The target was a sterol-binding domain-containing protein from Ahrensiaceae. Its site was a mostly helical surface, with contributions from a strand and nearby loops.

Target sequence: MSQTRPADPTVRQIIAAMPERFNAEVAGPLKAIIQFRLDGEQGGEWYADIADGKCALIEGRRDDASITLKMAAATYVDMVMGRITGQNAFFTRKLTYKGDISLAIRLHKLFRPPEAAELEASA

Starting minibinder, 67 residues: SPLEDELVEIFEEWKFQMGPERFREFIRRLGKQNKDNPFIIRVIRRALKKYLGYSEDEVDEFVEKLN

Computed backbone of the complex, before any changes:
Amino acid sequence: MSQTRPADPTVRQIIAAMPERFNAEVAGPLKAIIQFRLDGEQGGEWYADIADGKCALIEGRRDDASITLKMAAATYVDMVMGRITGQNAFFTRKLTYKGDISLAIRLHKLFRPPEAAELEASA
Amino acid sequence: SPLEDELVEIFEEWKFQMGPERFREFIRRLGKQNKDNPFIIRVIRRALKKYLGYSEDEVDEFVEKLN
């Protein structure tokens, strides 16, 4: 049985679109490493390297991350799809962190929600 | 600071989205995890006063109880 309606994007599609979703105006002179650690199916480790009004997305881990965000990959997809907010994920302990929490609070301002075309182009 | 102001502004939106009761509990959990971070505690104090109507004494008591 195949679906005829849109399926959720994959973690890789969402993360690959992250540089395109970056808001340089909001970031201003921000220099930061935001580490994502996603557990479970589709999980993995990626970090966003923010500097000079640009964001690069690299698979891997940085020991010098400004903040590390840890959650199930499914939670990450739900957040991006708007099914749960970051503050509610934190409140319900689906999202945990280590480091500079101010970056996590600002995350939804630093990165706009992805558009369908961006997810398709990033596949 | 501009970052402090920005975080306080974001919390207005979150208080509206969560409602005052859930927002207060969110702030309590954030405070417990960051009780040794003066910058975050300052943001929390401002949010309690500005969006939940706490007096200075009530804010002091709230912060003291974050043990």

In the starting model, binder helix 1 lay along target Ser102, Ile105, Arg106, His108 and Lys109 and reached Gln87. Helix 2 covered the target's aromatic Phe90, Phe91 and Tyr97, and helix 3 met target Ile101. All structures and binding effects described here were computed and would need confirmation by experiment. Each mutant was made from, and compared with, the baseline, the best design up to that point.

The first mutant, M18R, replaced a helix 1 methionine that rested against target Gln87. The interface after this change was predicted to be far less stable. No reliable bound arrangement emerged, so the cause was uncertain, but a long, charged side chain may have fitted poorly where a nonpolar one had packed.

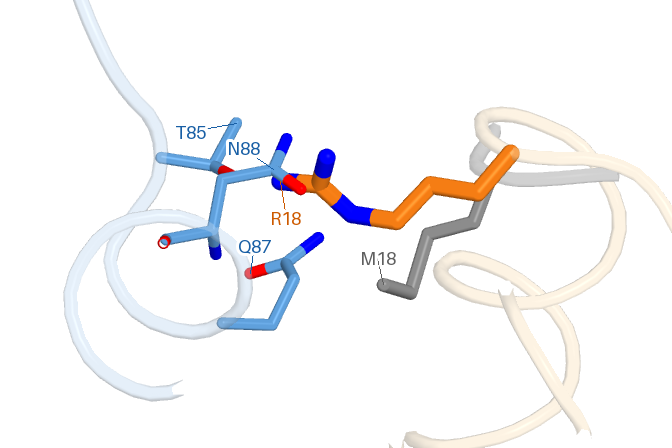
M18R overlaid on the baseline pose near target Thr85, Gln87 and Asn88, with the old side chain gray, the new one orange and target residues blue. Each close-up shows one of several predicted models, with close polar atoms joined by dashes; some don't hold up in repeat predictions, and the text doesn't count them.

L7P+R29W changed binder Leu7, which contacted target Ser102, Ile105 and Arg106, and binder Arg29, which lay against target Phe91 and hydrogen-bonded to its backbone, close to the like-charged Arg93. The mutant was dropped, with far worse predicted binding. It could not be placed with confidence. Proline, lacking a backbone amide hydrogen, may have disrupted helix 1, although the tryptophan could also have contributed.

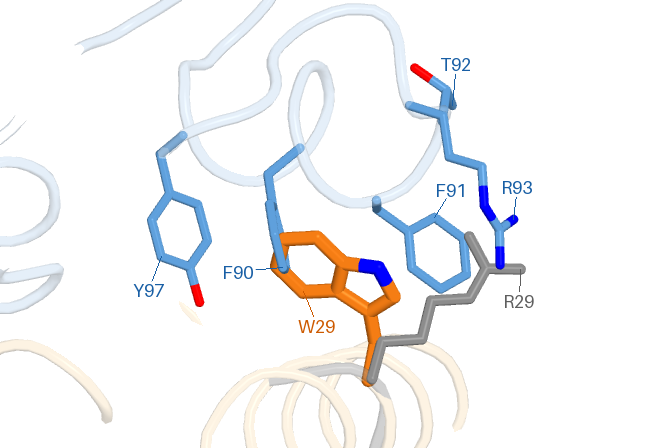
R29W overlaid on the baseline pose, with target Phe90, Phe91, Arg93 and Tyr97.

L3P+L7V replaced two binder leucines that both touched target Arg106, the second also meeting Ser102 and Ile105. Its computed effect was to reduce binding greatly. Pro3 made no lasting contact, and Val7 kept target Ser102 and Ile105 but not Arg106. New packing of binder Phe39 against target Ser102 apparently did not compensate for uncovering the arginine, whose long aliphatic stem suits leucine neighbors.

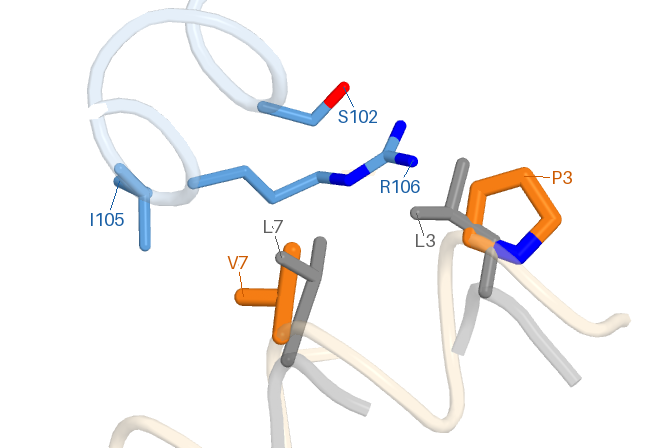
L3P+L7V beside target Ser102, Ile105 and Arg106.

F26W+I40M altered binder Phe26, seated against target Gln87 and Phe90, and binder Ile40, which met target Ile101. In silico, the pair lowered affinity sharply. No dependable complex was obtained, leaving crowding by the larger indole and looser packing by the flexible methionine as unresolved possibilities.

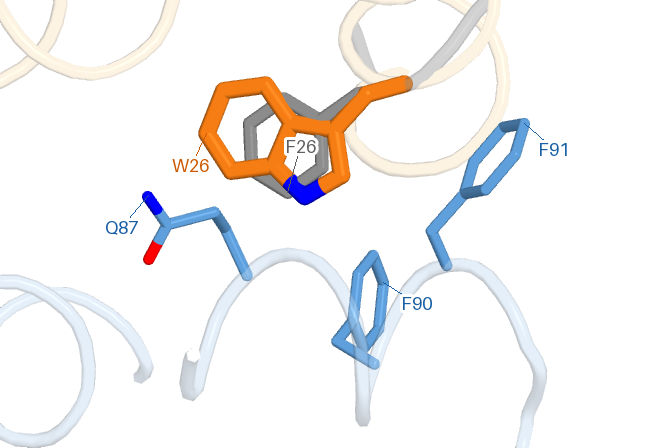
F26W overlaid on the baseline pose, with target Gln87, Phe90 and Phe91.

E25A+L30D changed two helix 2 residues: Glu25 leaned on target Phe91, and Leu30 bridged target Phe90 and Ile101. Introduced into the binder, these changes severely compromised predicted affinity. The binding mode was left undefined. Burying an aspartate between hydrophobic side chains would carry a large desolvation cost, though its effect was not separated from that of E25A.

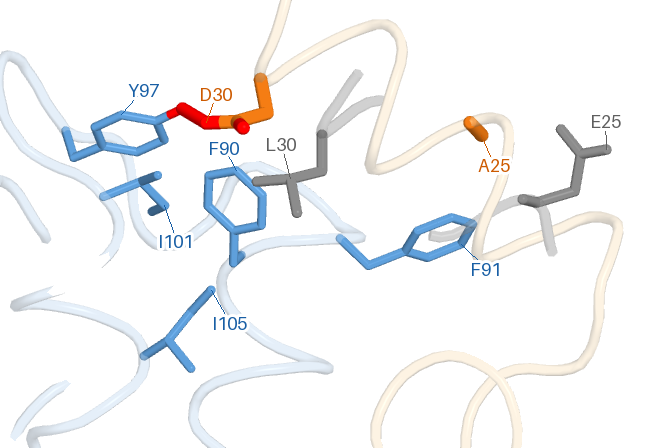
E25A+L30D with target Phe90, Phe91, Tyr97 and Ile101.

L7F+I40K replaced the binder leucine lying against target Ser102, Ile105 and Arg106, and the isoleucine against target Ile101. The modelled interface was much less stable, and the binder had no well-defined position. A bulky ring in place of leucine, a charge beside a hydrophobic target residue, or both may have been responsible.

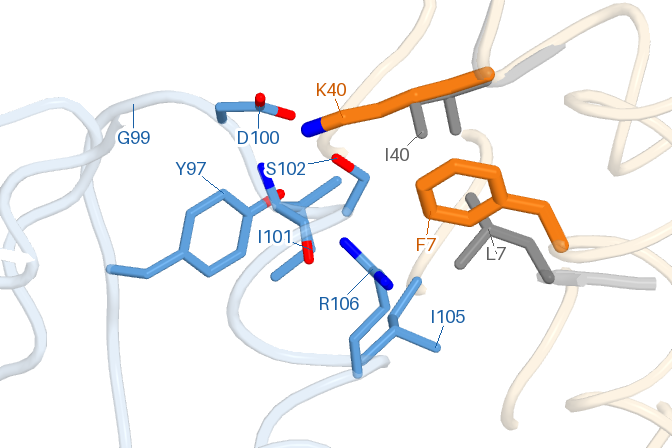
L7F+I40K overlaid on the baseline pose, with target Ile101, Ser102, Ile105 and Arg106.

F11L+W14T exchanged two aromatic residues of helix 1. Both touched target Ile105, and the tryptophan also reached Gln87 and His108. This mutant was expected to bind far worse and was discarded. Leu11 had no persistent partner, and Thr14 retained only target Gln87. Binder Met18 and Phe26 gained contacts, but binder Gln17 lost its hydrogen bond and Leu30 left target Phe90. Shrinking both side chains at once probably changed how the helices sat.

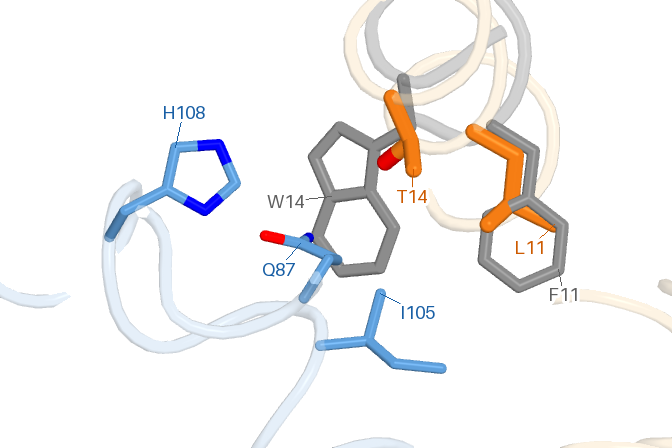
F11L+W14T facing target Gln87, Ile105 and His108.

L3M+F26Q changed binder Leu3, next to target Arg106, and binder Phe26, next to target Gln87 and Phe90. In essence, it greatly reduced predicted binding. No trustworthy pose was available to explain this, but a polar amide would plausibly be a poor substitute for a ring packed against another ring.

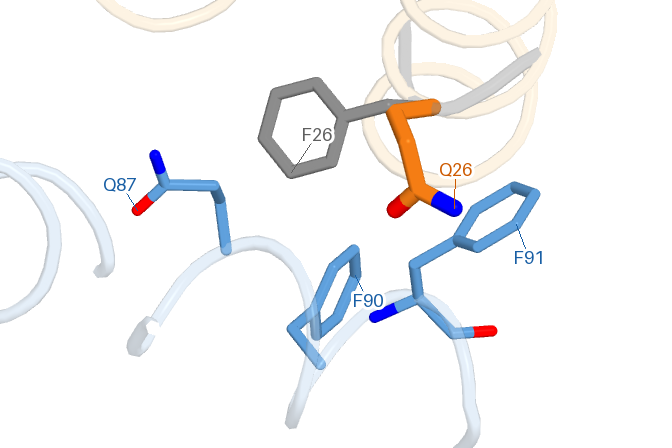
F26Q overlaid on the baseline pose, with target Gln87, Phe90 and Phe91.

Q33K+I40L replaced binder Gln33, which touched target Phe90 and Tyr97 and hydrogen-bonded to the latter, and binder Ile40, adjoining target Ile101. In silico, affinity fell. Both new residues preserved the packing, but Lys33 made no hydrogen bond. That loss was the likeliest cause, although the altered branching at position 40 could not be excluded.

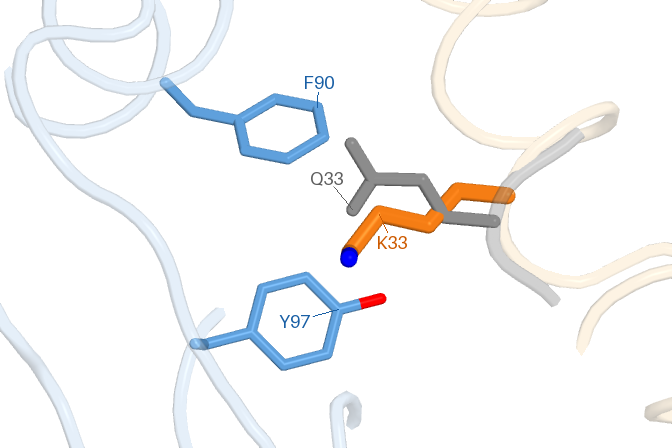
Q33K beside target Phe90 and Tyr97.

Q17R+Q33D substituted the binder glutamines that hydrogen-bonded to target Gln87 and Tyr97, respectively. Together, the changes gave a heavily compromised computed affinity. Arg17 only grazed target Thr85 and Gln87, and Asp33 scarcely reached target Phe90 and Tyr97. Neither hydrogen bond survived, suggesting that these positions needed polar groups of suitable reach and geometry.

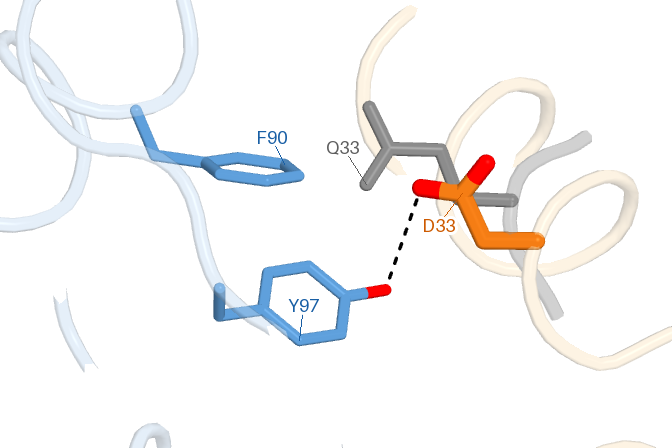
Q33D beside target Phe90 and Tyr97.

F11L+Q33F changed binder Phe11, in contact with target Ile105, and again the glutamine facing target Phe90 and Tyr97. The resulting interface was predicted to be far less stable. Leu11 lost steady contact, Phe33 lay against target Tyr97 without a hydrogen bond, and binder Leu30 disengaged from target Phe90. An added ring beside the aromatic patch seemingly could not offset these losses.

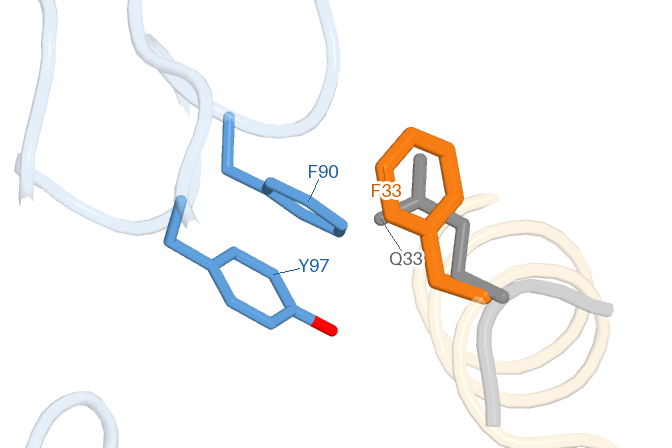
Q33F beside target Phe90 and Tyr97.

Q17E+N34A altered binder Gln17 and Asn34, hydrogen-bonded to target Gln87 and Tyr97, respectively. The mutant was predicted to bind better and replaced the starting design as the baseline. Glu17 kept its bond, while Ala34 only brushed the tyrosine. Binder Gln33 left target Phe90 and shifted its hydrogen bond to the Tyr97 backbone, and binder Arg22 engaged target Asn88 and Phe91. The small, helix-favoring alanine may have let helix 2 settle differently, but this mutant alone could not apportion the gain.

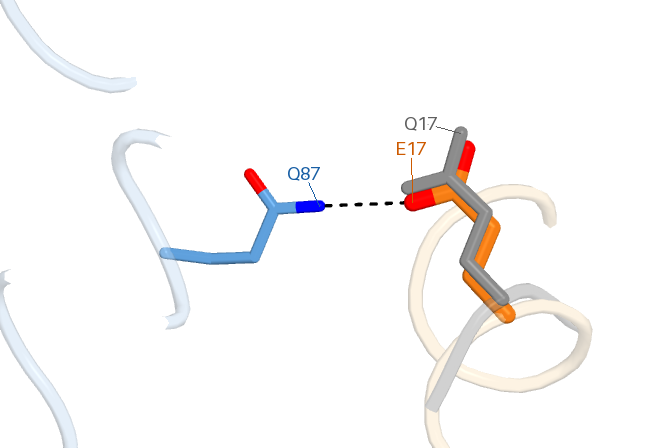
Q17E facing target Gln87.

R22I+F39L replaced binder Arg22, now hydrogen-bonded to target Asn88 and resting on Phe91, and binder Phe39, in marginal contact with target Ser102. Its computed effect was to strengthen binding, and both changes were carried forward. Ile22 gave up the hydrogen bond but stayed against target Phe91, and Leu39 remained peripheral. A compact hydrophobic residue may have suited that ring better than a flexible, charged one, although F39L may also have helped.

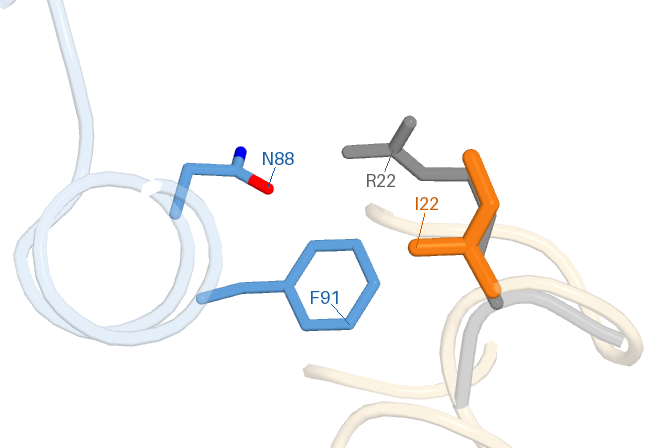
R22I with target Asn88 and Phe91.

F26W+L39S changed binder Phe26, which now contacted target Gln87, Phe90 and Phe91, and binder Leu39, which skimmed target Ser102. In silico, the pair lowered affinity. Trp26 kept the packing and added a hydrogen bond to the target Gln87 backbone, while Ser39 made no stable contact. Binder Gln33 regained target Phe90 but lost its bond to the Tyr97 backbone, perhaps because the larger ring displaced helix 2; the serine's share was unknown.

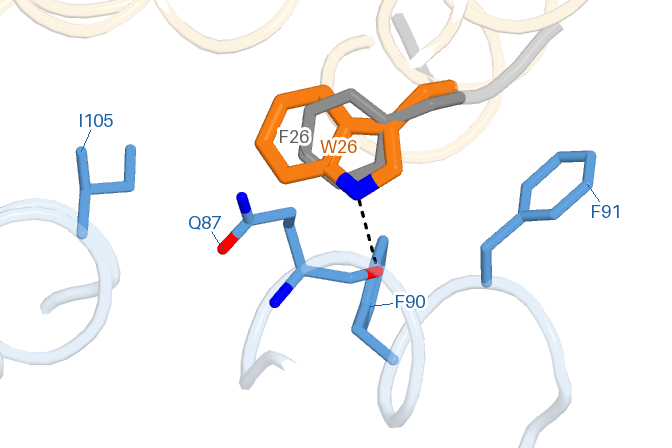
F26W among target Gln87, Phe90, Phe91 and Ile105.

I10H replaced a helix 1 isoleucine nestled among target Ile105, Arg106, His108 and Lys109. Introduced alone, it severely compromised predicted affinity. His10 kept these partners except Arg106, while binder Leu30 and Gln33 lost their packing against target Ile101 and Tyr97, respectively, and Gln33 met target Phe90. A flat, polar imidazole probably fitted the nonpolar surfaces around position 10 less well than a branched aliphatic group, with consequences extending to helix 2.

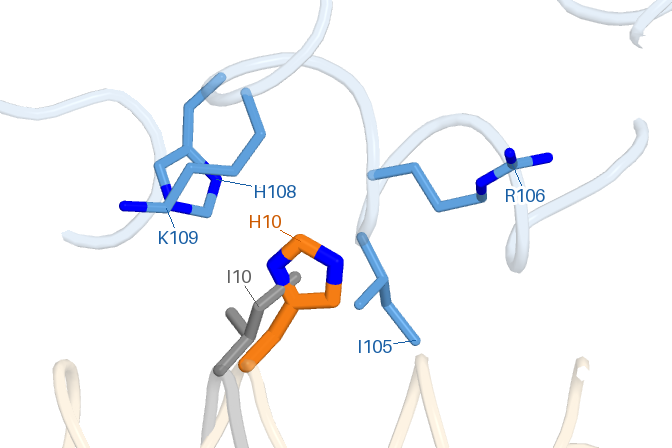
I10H among target Ile105, Arg106, His108 and Lys109.

E17Q restored the original residue where binder Glu17 hydrogen-bonded to target Gln87. The modelled interface was about as stable as before, and the baseline retained glutamate. Gln17 also bonded to that partner, so the hydrogen bond appeared to matter more than the charge. By inference, the earlier gain from Q17E+N34A may have owed more to the alanine.

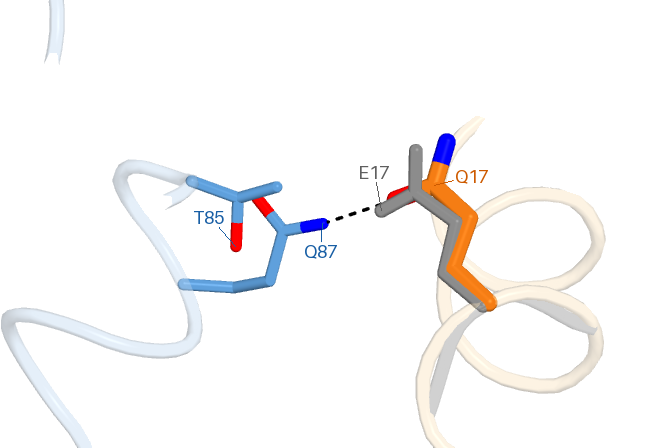
E17Q with target Thr85 and Gln87.

L7F+L30I changed binder Leu7, against target Ser102, Ile105 and Arg106, and binder Leu30, against target Phe90 and Ile101. The mutant was rejected, its expected binding being far weaker. Both new residues kept their partners, but the surroundings shifted. Binder Glu6 and Phe11 lost packing against target Arg106 and Ile105, respectively, and binder Gln33 traded its backbone hydrogen bond for contact with target Phe90. Shape, as well as hydrophobicity, therefore seemed important at one or both positions.

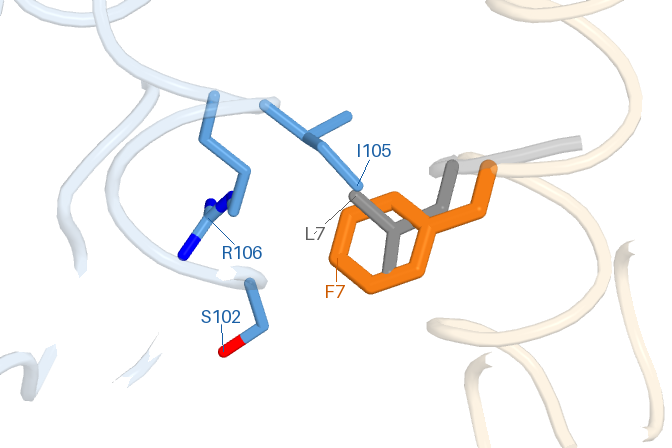
L7F beside target Ser102, Ile105 and Arg106.

W14Y replaced the binder tryptophan spanning target Gln87, Ile105 and His108. This single change boosted predicted binding and entered the baseline. Tyr14 contacted only target Gln87, but binder Glu13 gained a hydrogen bond to target His108, and binder Glu17 came against target Thr85. The smaller aromatic ring may have allowed its neighbors a closer approach, outweighing its own lost contacts.

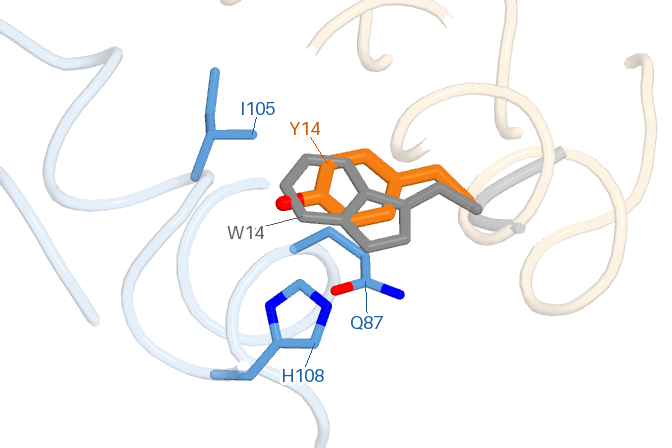
W14Y facing target Gln87, Ile105 and His108.

E17L+L39I altered binder Glu17, which by now touched target Thr85 and hydrogen-bonded to Gln87 and Asn88, and binder Leu39, at the fringe of target Ser102. In silico, affinity decreased, and the baseline stood. Leu17 hardly met target Gln87, Ile39 had no consistent contact, and the salt bridge from binder Glu13 to target Lys109 disappeared. Leucine's inability to hydrogen-bond with this polar patch was the most plausible explanation, though the two changes were not tested separately.

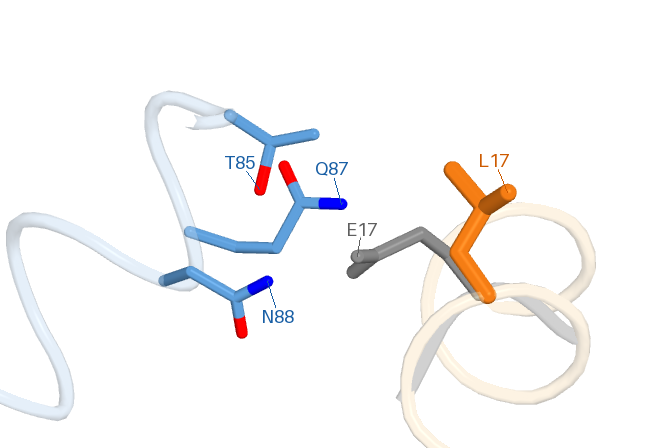
E17L with target Thr85, Gln87 and Asn88.

The best design overall carried W14Y+Q17E+R22I+N34A+F39L. It was predicted to bind far better than the starting design, and its interface was modelled with confidence.

Final sequence: SPLEDELVEIFEEYKFEMGPEIFREFIRRLGKQAKDNPLIIRVIRRALKKYLGYSEDEVDEFVEKLN

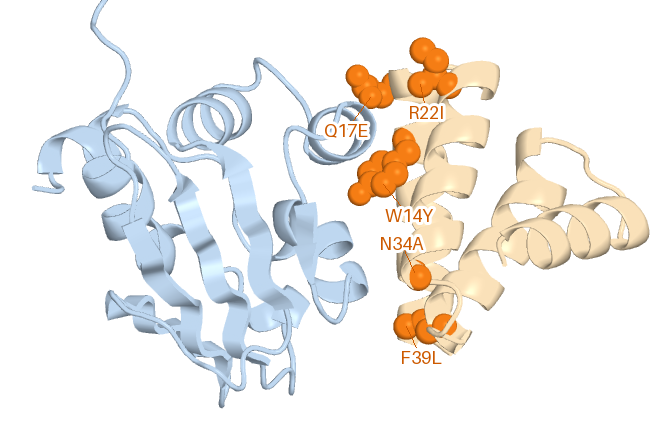
The final complex, with the target pale blue, the binder pale orange and side chains that differ from the start as orange spheres.

Taken together, the predictions favored a closely fitted hydrophobic face bordered by specific polar contacts. On binder helix 1, aliphatic Leu3, Leu7 and Ile10, with aromatic Phe11, covered the target surface around Ile105 and Arg106, while binder Glu6 and Glu13 formed salt bridges with target Arg106 and Lys109. Near target Gln87, the models preferred tyrosine to tryptophan at binder position 14, a hydrogen-bonding glutamate or glutamine at 17, and methionine to arginine at 18. Target Phe90, Phe91 and Ile101 were matched by nonpolar binder Ile22, Phe26, Leu30 and Ile40, and target Tyr97 by a hydrogen-bonding glutamine at binder position 33 with a small residue beside it.

The predictions most directly disfavored histidine at binder position 10 and arginine at 18, each tested alone. Paired changes argued, less directly, against proline in helix 1, charge at 30 or 40, leucine at 11, altered size or shape at 7 and 26, and any residue that surrendered the hydrogen bonds at 17 or 33.